User: Which surface of the fluoroacetyl-CoA-specific thioesterase-like domain-containing protein does this nanobody cover?

Target: MEYGELILGQGIDIETTVTIEMTINRTGKEGDEVLSTPQLLNLMEQACIQLSDPLLNDGYTTVGYAVDGLRHIGPAKIGQKVSIKSELINIDNNKLSYNIEAFESNNKFGFATHKRAIISK

Starting nanobody: DVQLVESGGGLVQPGGSLRLSCAASGFTFSDYDMGWFRQAPGKEREFIGAILKGGVKKYYAISERGRFTISRDNSKNTLYLQMNSLRPEDTAVYYCAASRKSIRNTRPQESYDYWGQGTLVTVSS

The predicted pose of the binder on its target:
């Protein structure tokens, strides 16, 4: 295992609570603070990192280089818990591909694919 | 003395649901990462999933994603496994395990410090 013990199909589920720092409020009404698209992407990337980087041999890490098909199709309000699920769907030498879905309760409100490359520290 | 005691196993029909519990004693439950494993007859023990201390990060094997939900209640020192849409292939002895060190995803069972004796789940019509 040149880079580590990566296994196709492994997944992670990270639950987080939407905080004010993660939100935007376009209506100006109290209670309309919702998770911003840039913060959704940040949560998705972190899920991919936390899924695979701990499995790498010492001296390796990953860097992101692509996000494809990002869809932010529903709101997640301030104070709500969201679940970010990432799955490792492809390993091609030093390049990793992930499928990511974002849920609020049982409602999928976002999804994307992401690609990271393994590099030496 | 550390003890992990699984319960809730039994006979269930295909398509049914079952909730396993793992009662922990003898250590500070909230400081440990917890995992579920299973072993079917004639097969190697396989990782099902884990829930880390803090309760917000969970790892799952892909084959179980969506059917099984891991949770923990630190106030009751109890780990849970909710299993839905059960299939005959889920027949196995189910084990809970605890690790003081932060576990990495689907690391081998040797990464866990403590194990329960297991509870049998049989899925058969």
């Amino acid at each position: 295992m040149e880079y580590g013990e990566l296994i196709l199909g492994q997944g992670i589920d990270i639950e987080t609570t939407v905080t004010i720092e993660m939100t935007i409020n376009r209506t100006g009404k109290e209670g309309d603070e919702v998770l911003s698209t840039p913060q959704l992407l940040n949560l998705m990337e972190q899920a991919c990192i936390q899924l695979s980087d701990p499995l790498l041999n010492d001296g390796y890490t990953t860097v992101g280089y692509a996000v494809d098909g990002l869809r932010h199709i529903g709101p997640a309000k301030i104070g709500q818990k969201v679940s970010i699920k990432s799955e490792l769907i492809n390993i091609d030498n030093n390049k990793l591909s992930y499928n990511i879905e974002a849920f609020e309760s049982n409602n999928k409100f976002g999804f994307a694919t992401h690609k990271r490359a393994i590099i030496s520290k | 003395d550390v003890q992990l005691v699984e319960s809730g196993g039994g006979l269930v029909q295909p398509g049914g649901s079952l909730r396993l519990s793992c009662a922990a004693s003898g250590f500070t439950f909230s400081d440990y990462d917890m995992g579920w494993f299973r072993q079917a007859p004639g097969k190697e023990r396989e990782f099902i999933g884990a829930i880390l201390k803090g309760g917000v990060k969970k790892y799952y094997a892909i084959s179980e994603r969506g059917r099984f939900t891991i949770s923990r209640d630190n106030s009751k020192n109890t780990l849970y496994l909710q299993m839905n849409s059960l299939r005959p292939e889920d027949t196995a002895v189910y084990y809970c395990a605890a690790s003081r060190k932060s576990i990495r995803n689907t690391r081998p069972q040797e990464s866990y410090d403590y194990w329960g004796q297991g509870t049998l789940v049989t899925v058969s019509s």

Expert: It covers a strand running from Q10 to E15, a helical stretch bearing Q50, P54 and L55, and E87 on another strand. The binder's V56, K58 and Y60 pair backbone to backbone with the target's E15, D13 and G11, while CDR3 reaches the helix. Numbering is sequential along each chain. All structures and outcomes here are computed predictions, with no assay behind them.

User: Would the binder's K57N/K58N variant outcompete the starting sequence for the target?

Expert: No, it is predicted to lose badly. In CDR2, K57 hydrogen-bonds to the target's Q50 and K58 pairs with D13. The variant cannot be placed reliably. Asparagine is less suited to strands than lysine and may disturb the pairing.

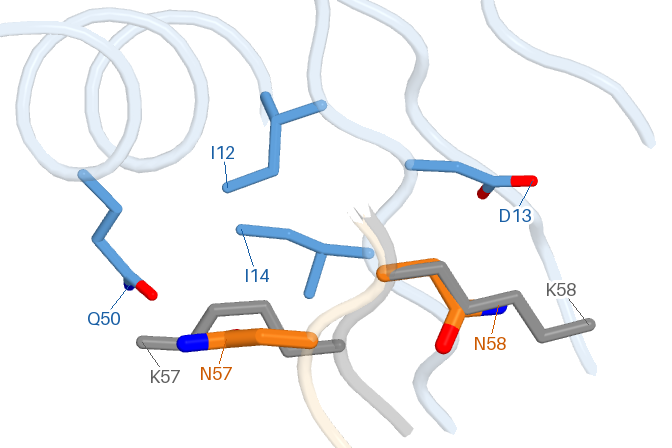
K57N/K58N overlaid on the parent's pose, with old side chains gray, new ones orange and target I12, D13, I14 and Q50 blue. Only one of the repeated predictions is pictured each time, with dashes for its possible hydrogen bonds; the text follows the consensus of the predictions, so the two can differ.

User: Evaluate K58R/Y59N: better binder, worse binder, or equivalent?

Expert: A far worse binder, by prediction. Y59 rests against the target's I12 and hydrogen-bonds to the Q50 backbone. The variant's position is uncertain, but since K58R keeps the charge, losing the aromatic ring seems the likelier cause.

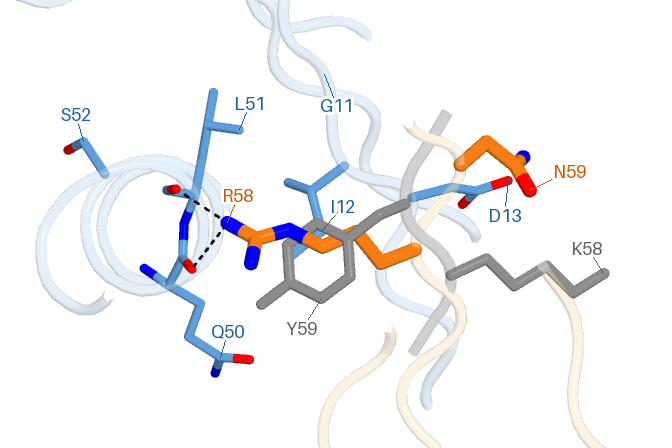
K58R/Y59N with target G11, I12, D13, Q50, L51 and S52.

User: I'm worried V56Y/Y59A might wreck binding. Should I be?

Expert: Yes, binding is predicted to worsen sharply. The mutations add bulk beside the target's E15 and remove the ring that covers I12. No dependable arrangement emerges, and either could be responsible.

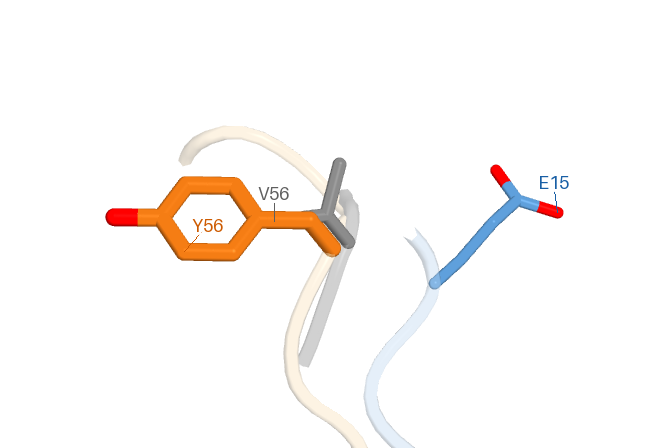
V56Y overlaid on the parent's pose, beside target E15.

User: Would V56S/P108V outcompete the parent sequence?

Expert: Yes, it is predicted to, and it becomes the parent sequence. Like valine, S56 lies against the target's E15 and pairs with its backbone. Position 108 in CDR3 has no lasting target contact before or after. A small polar residue may suit the charged neighbor, but the contacts don't explain the gain.

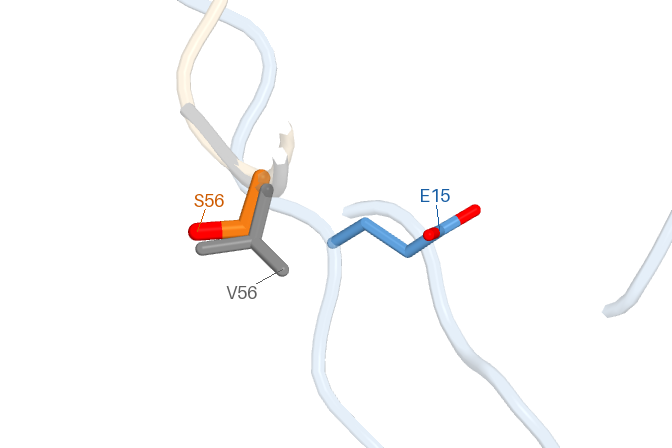
V56S beside target E15.

User: Evaluate S56L/R104H: better, worse, or equivalent?

Expert: Far worse in the prediction. In the parent sequence, S56 pairs with the target's E15, and R104 hydrogen-bonds to the target backbone at P54 and L56. The variant has no trustworthy placement. Histidine may be too short to make arginine's bonds.

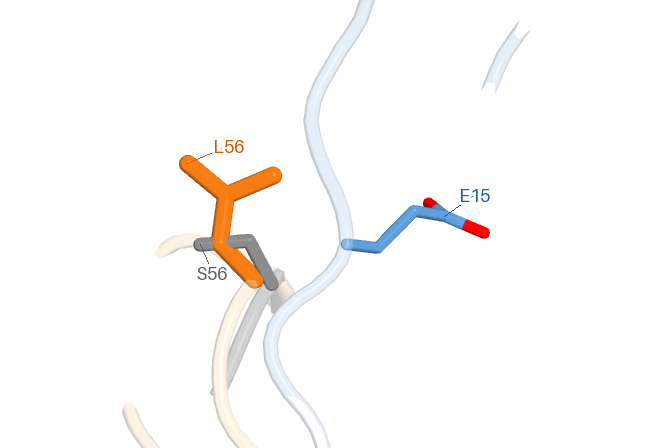
S56L overlaid on the parent's pose, beside target E15.

User: Should I worry that K57V/R100K might wreck binding?

Expert: No, it is predicted to enhance it, and both mutations carry forward. K57 touches and hydrogen-bonds to the target's Q50, whereas V57 nestles against I12 and I14. Valine favors strands and plausibly suits those hydrophobic neighbors. Position 100 makes no steady target contact either way, though its contribution cannot be excluded.

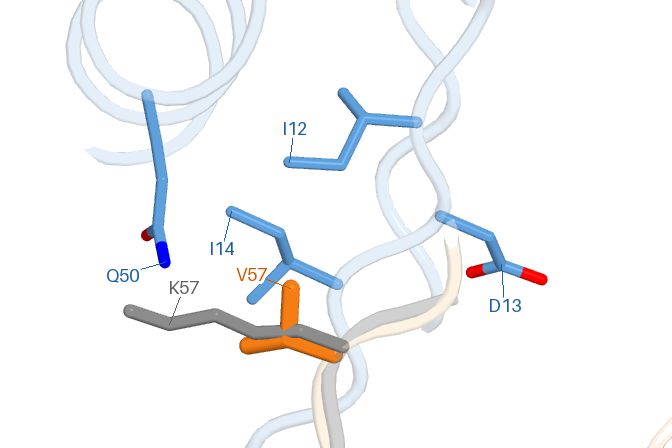
K57V with target I12, D13, I14 and Q50.

User: Would R104V/R107H outcompete this new parent sequence?

Expert: No, it is expected to lose heavily. R104 hydrogen-bonds to the target backbone at P54 and L55, which valine only grazes. R107 bonds to the target's E5 backbone and Q10 and leans on I7, while histidine keeps only the I7 contact. The lost hydrogen bonds probably loosen CDR3's grip.

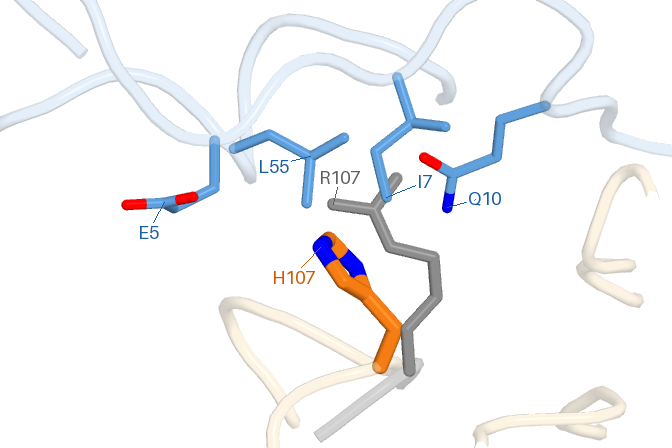
R107H with target E5, I7, Q10 and L55.

User: Is S56G/Y59H a better binder, a worse one, or equivalent?

Expert: A much worse one, as modelled. S56 pairs with the target's E15, while Y59 covers I12 and L51 and bonds to the Q50 backbone. The variant's contacts are uncertain. Glycine may make the strand too flexible, and histidine offers a smaller, more polar ring.

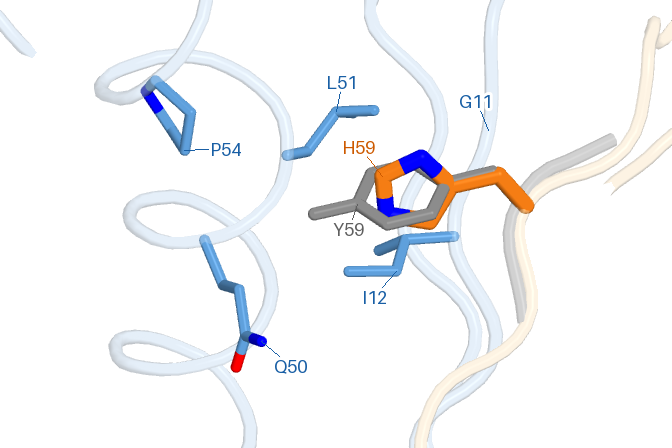
Y59H overlaid on the parent's pose, with target G11, I12, Q50, L51 and P54.

User: I'm worried about S56L/R107K. Should I be?

Expert: Yes, binding is predicted to worsen. The binder's L56 retains serine's contacts with the target's E15. K107 still lies against I7 and Q10 but loses the hydrogen bonds to E5 and Q10, suggesting that positive charge alone cannot replace arginine's branched tip.

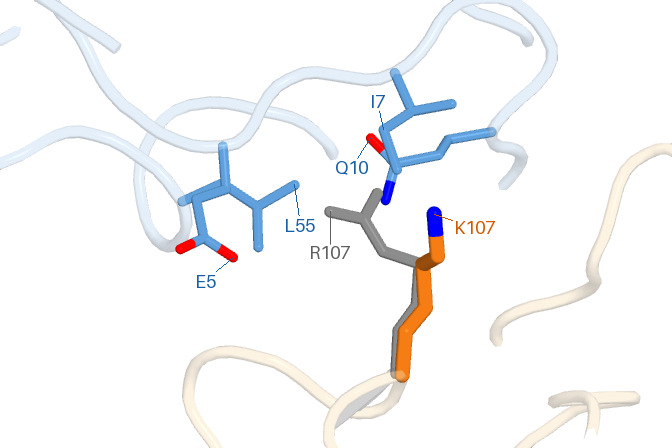
R107K with target E5, I7, Q10 and L55.

User: Would S56D/R107G outcompete the parent sequence?

Expert: No, it is predicted to fall far behind. D56 keeps the backbone pairing but puts a negative charge beside the target's E15, probably repelling it. G107 loses arginine's hold on E5, I7 and Q10, and the binder's R104 also loses its bond to P54.

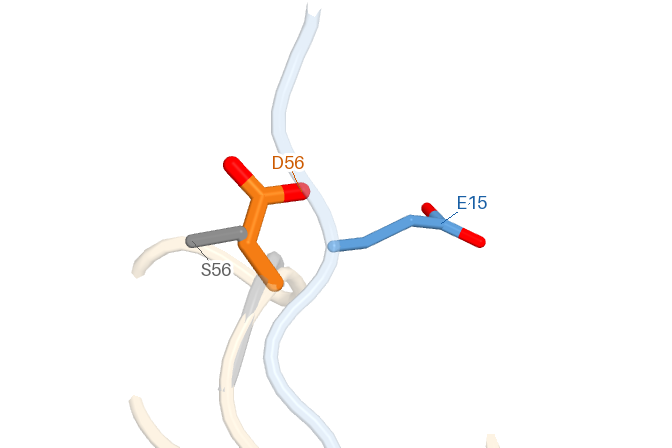
S56D beside target E15.

User: Evaluate V57T/R107F: better, worse, or equivalent?

Expert: Predicted binding is far worse. The more polar T57 touches the target's I12 but no longer I14. F107 settles against Q10 and L55 without arginine's hydrogen bonds. Both losses may matter.

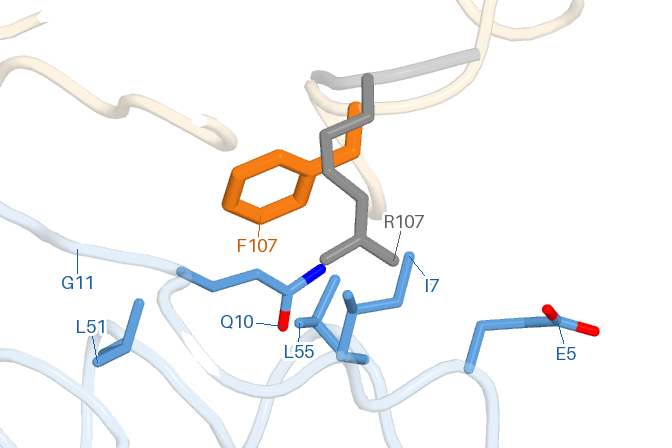
R107F with target E5, I7, Q10, G11, L51 and L55.

User: Should I fear for binding with K58V/R104M?

Expert: Yes, a steep drop is predicted. K58 pairs with the target's D13, and R104 bonds to the P54 and L55 backbone. The variant finds no convincing position. Methionine's side chain cannot donate hydrogen bonds, a plausible cause, though K58V may contribute.

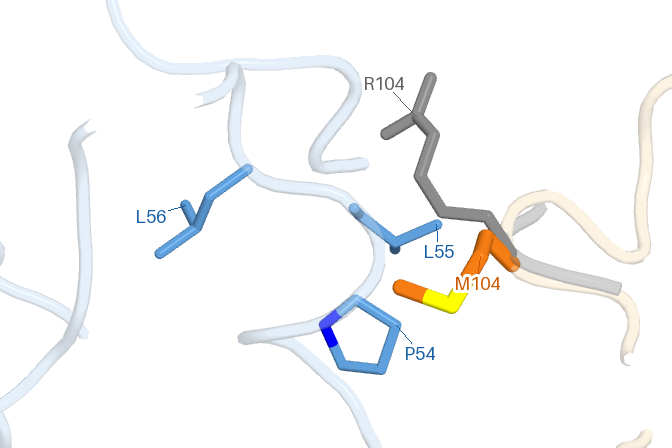
R104M overlaid on the parent's pose, with target P54, L55 and L56.

User: Would Y59V/V108L outcompete the parent sequence?

Expert: No, the prediction has it losing by a wide margin. V108 only brushes the target's E5, whereas Y59 engages I12, L51 and Q50. That points toward the lost tyrosine, although the variant's placement is too uncertain to confirm it.

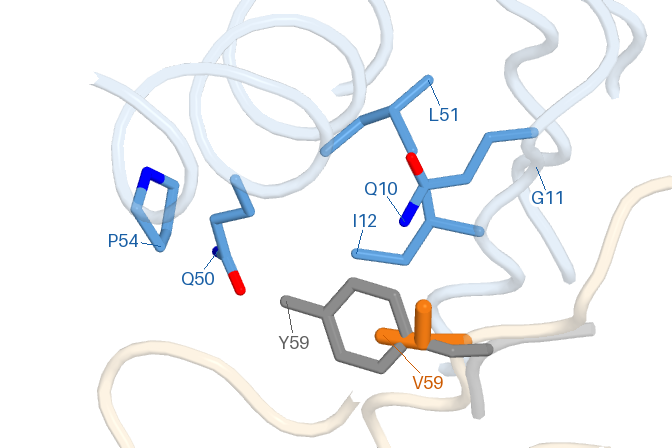
Y59V with target Q10, G11, I12, Q50, L51 and P54.

User: How does Y59F/R107V rate: better, worse, or equivalent?

Expert: Far worse, as computed. F59 still covers the target's I12 and L51 but, lacking the hydroxyl, loses the bond to Q50. V107 gives up arginine's hydrogen bonds and scarcely reaches I7 and Q10. This trial cannot separate the two costs.

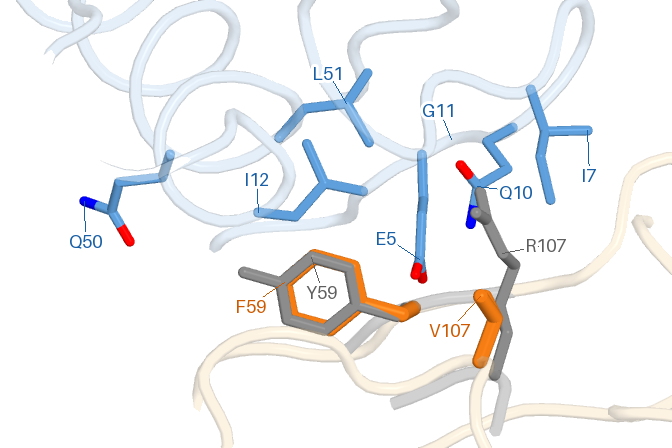
Y59F/R107V with target E5, I7, Q10, G11, I12, Q50 and L51.

User: I'm worried L52M/S102R might wreck binding. Should I be?

Expert: No, binding is predicted to improve greatly, and this becomes the parent sequence. L52 in CDR2 just grazes the target's Q50, and M52 has no persistent target contact. Neither does position 102 in CDR3, before or after. The contacts leave the gain unexplained, though an effect on loop shape is possible.

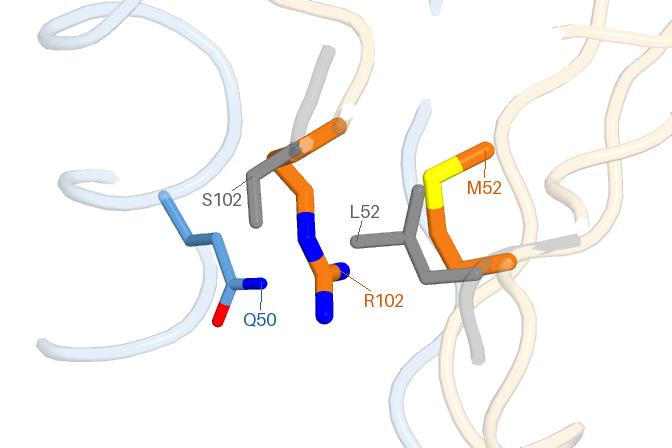
L52M/S102R with target Q50.

User: Would S56H/T106F outcompete that parent sequence?

Expert: No, it is expected to lose badly. H56 keeps the backbone pairing with the target's E15 and swaps packing for another hydrogen bond to it. T106 lightly touches Q10, while F106 has no stable target contact. These modest changes don't explain the drop, though added bulk may strain the loops.

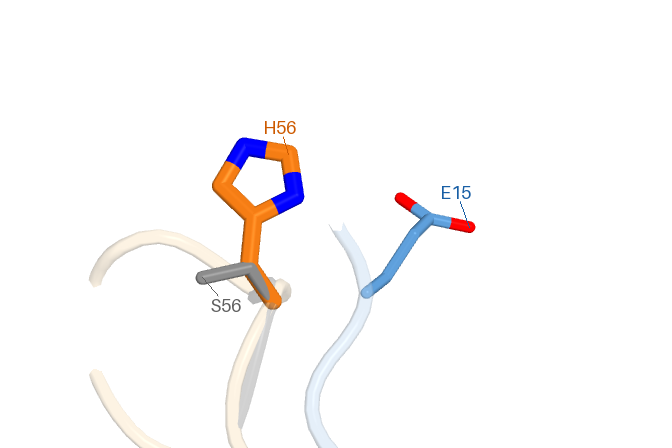
S56H beside target E15.

User: Which design comes out best overall?

Expert: The one carrying L52M/V56S/K57V/R100K/S102R/P108V, predicted to bind far better than the start, with a confidently modelled interface.

Final sequence: DVQLVESGGGLVQPGGSLRLSCAASGFTFSDYDMGWFRQAPGKEREFIGAIMKGGSVKYYAISERGRFTISRDNSKNTLYLQMNSLRPEDTAVYYCAASKKRIRNTRVQESYDYWGQGTLVTVSS

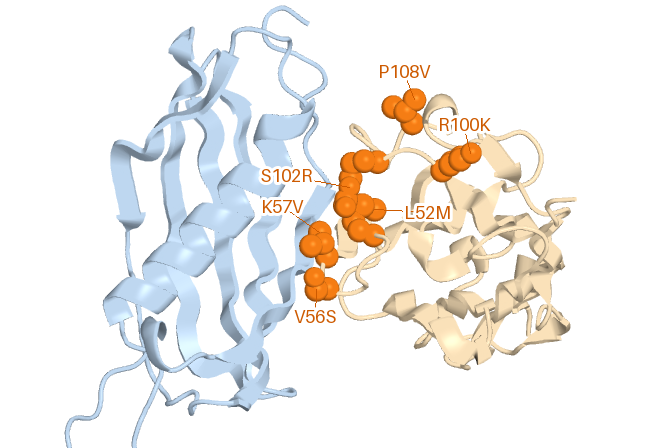
The whole final complex, with the target pale blue, the binder pale orange and side chains that differ from the start as orange spheres.

User: What does this target want from a binder?

Expert: The predictions favor backbone pairing along its exposed strand, with the binder's S56, K58, Y60 and I62 meeting the target's E15, D13, G11 and G9. Along that stretch they favor a small, neutral serine at 56, a hydrophobic valine at 57 against I12 and I14, and a tyrosine at 59 that both covers I12 and L51 and bonds to Q50. The framework's Y60 and R65 hold the target's E87 through a hydrogen bond and a salt bridge, though no trial varies them.

In CDR3 they favor arginine at 104 and 107. In the final design, R104 bonds to the target backbone at P54 and L56 and forms a salt bridge with E5, and N105 engages E5 and L55. R107 there only rests on I7, so its earlier hydrogen bonds may not be its whole value. The binder's M52 and R102 are favored as a pair despite lacking steady target contacts.

The predictions argue against bulk or negative charge at 56, and against replacing K58, Y59, R104 or R107. Because every trial changes two residues, each single-position preference remains an inference.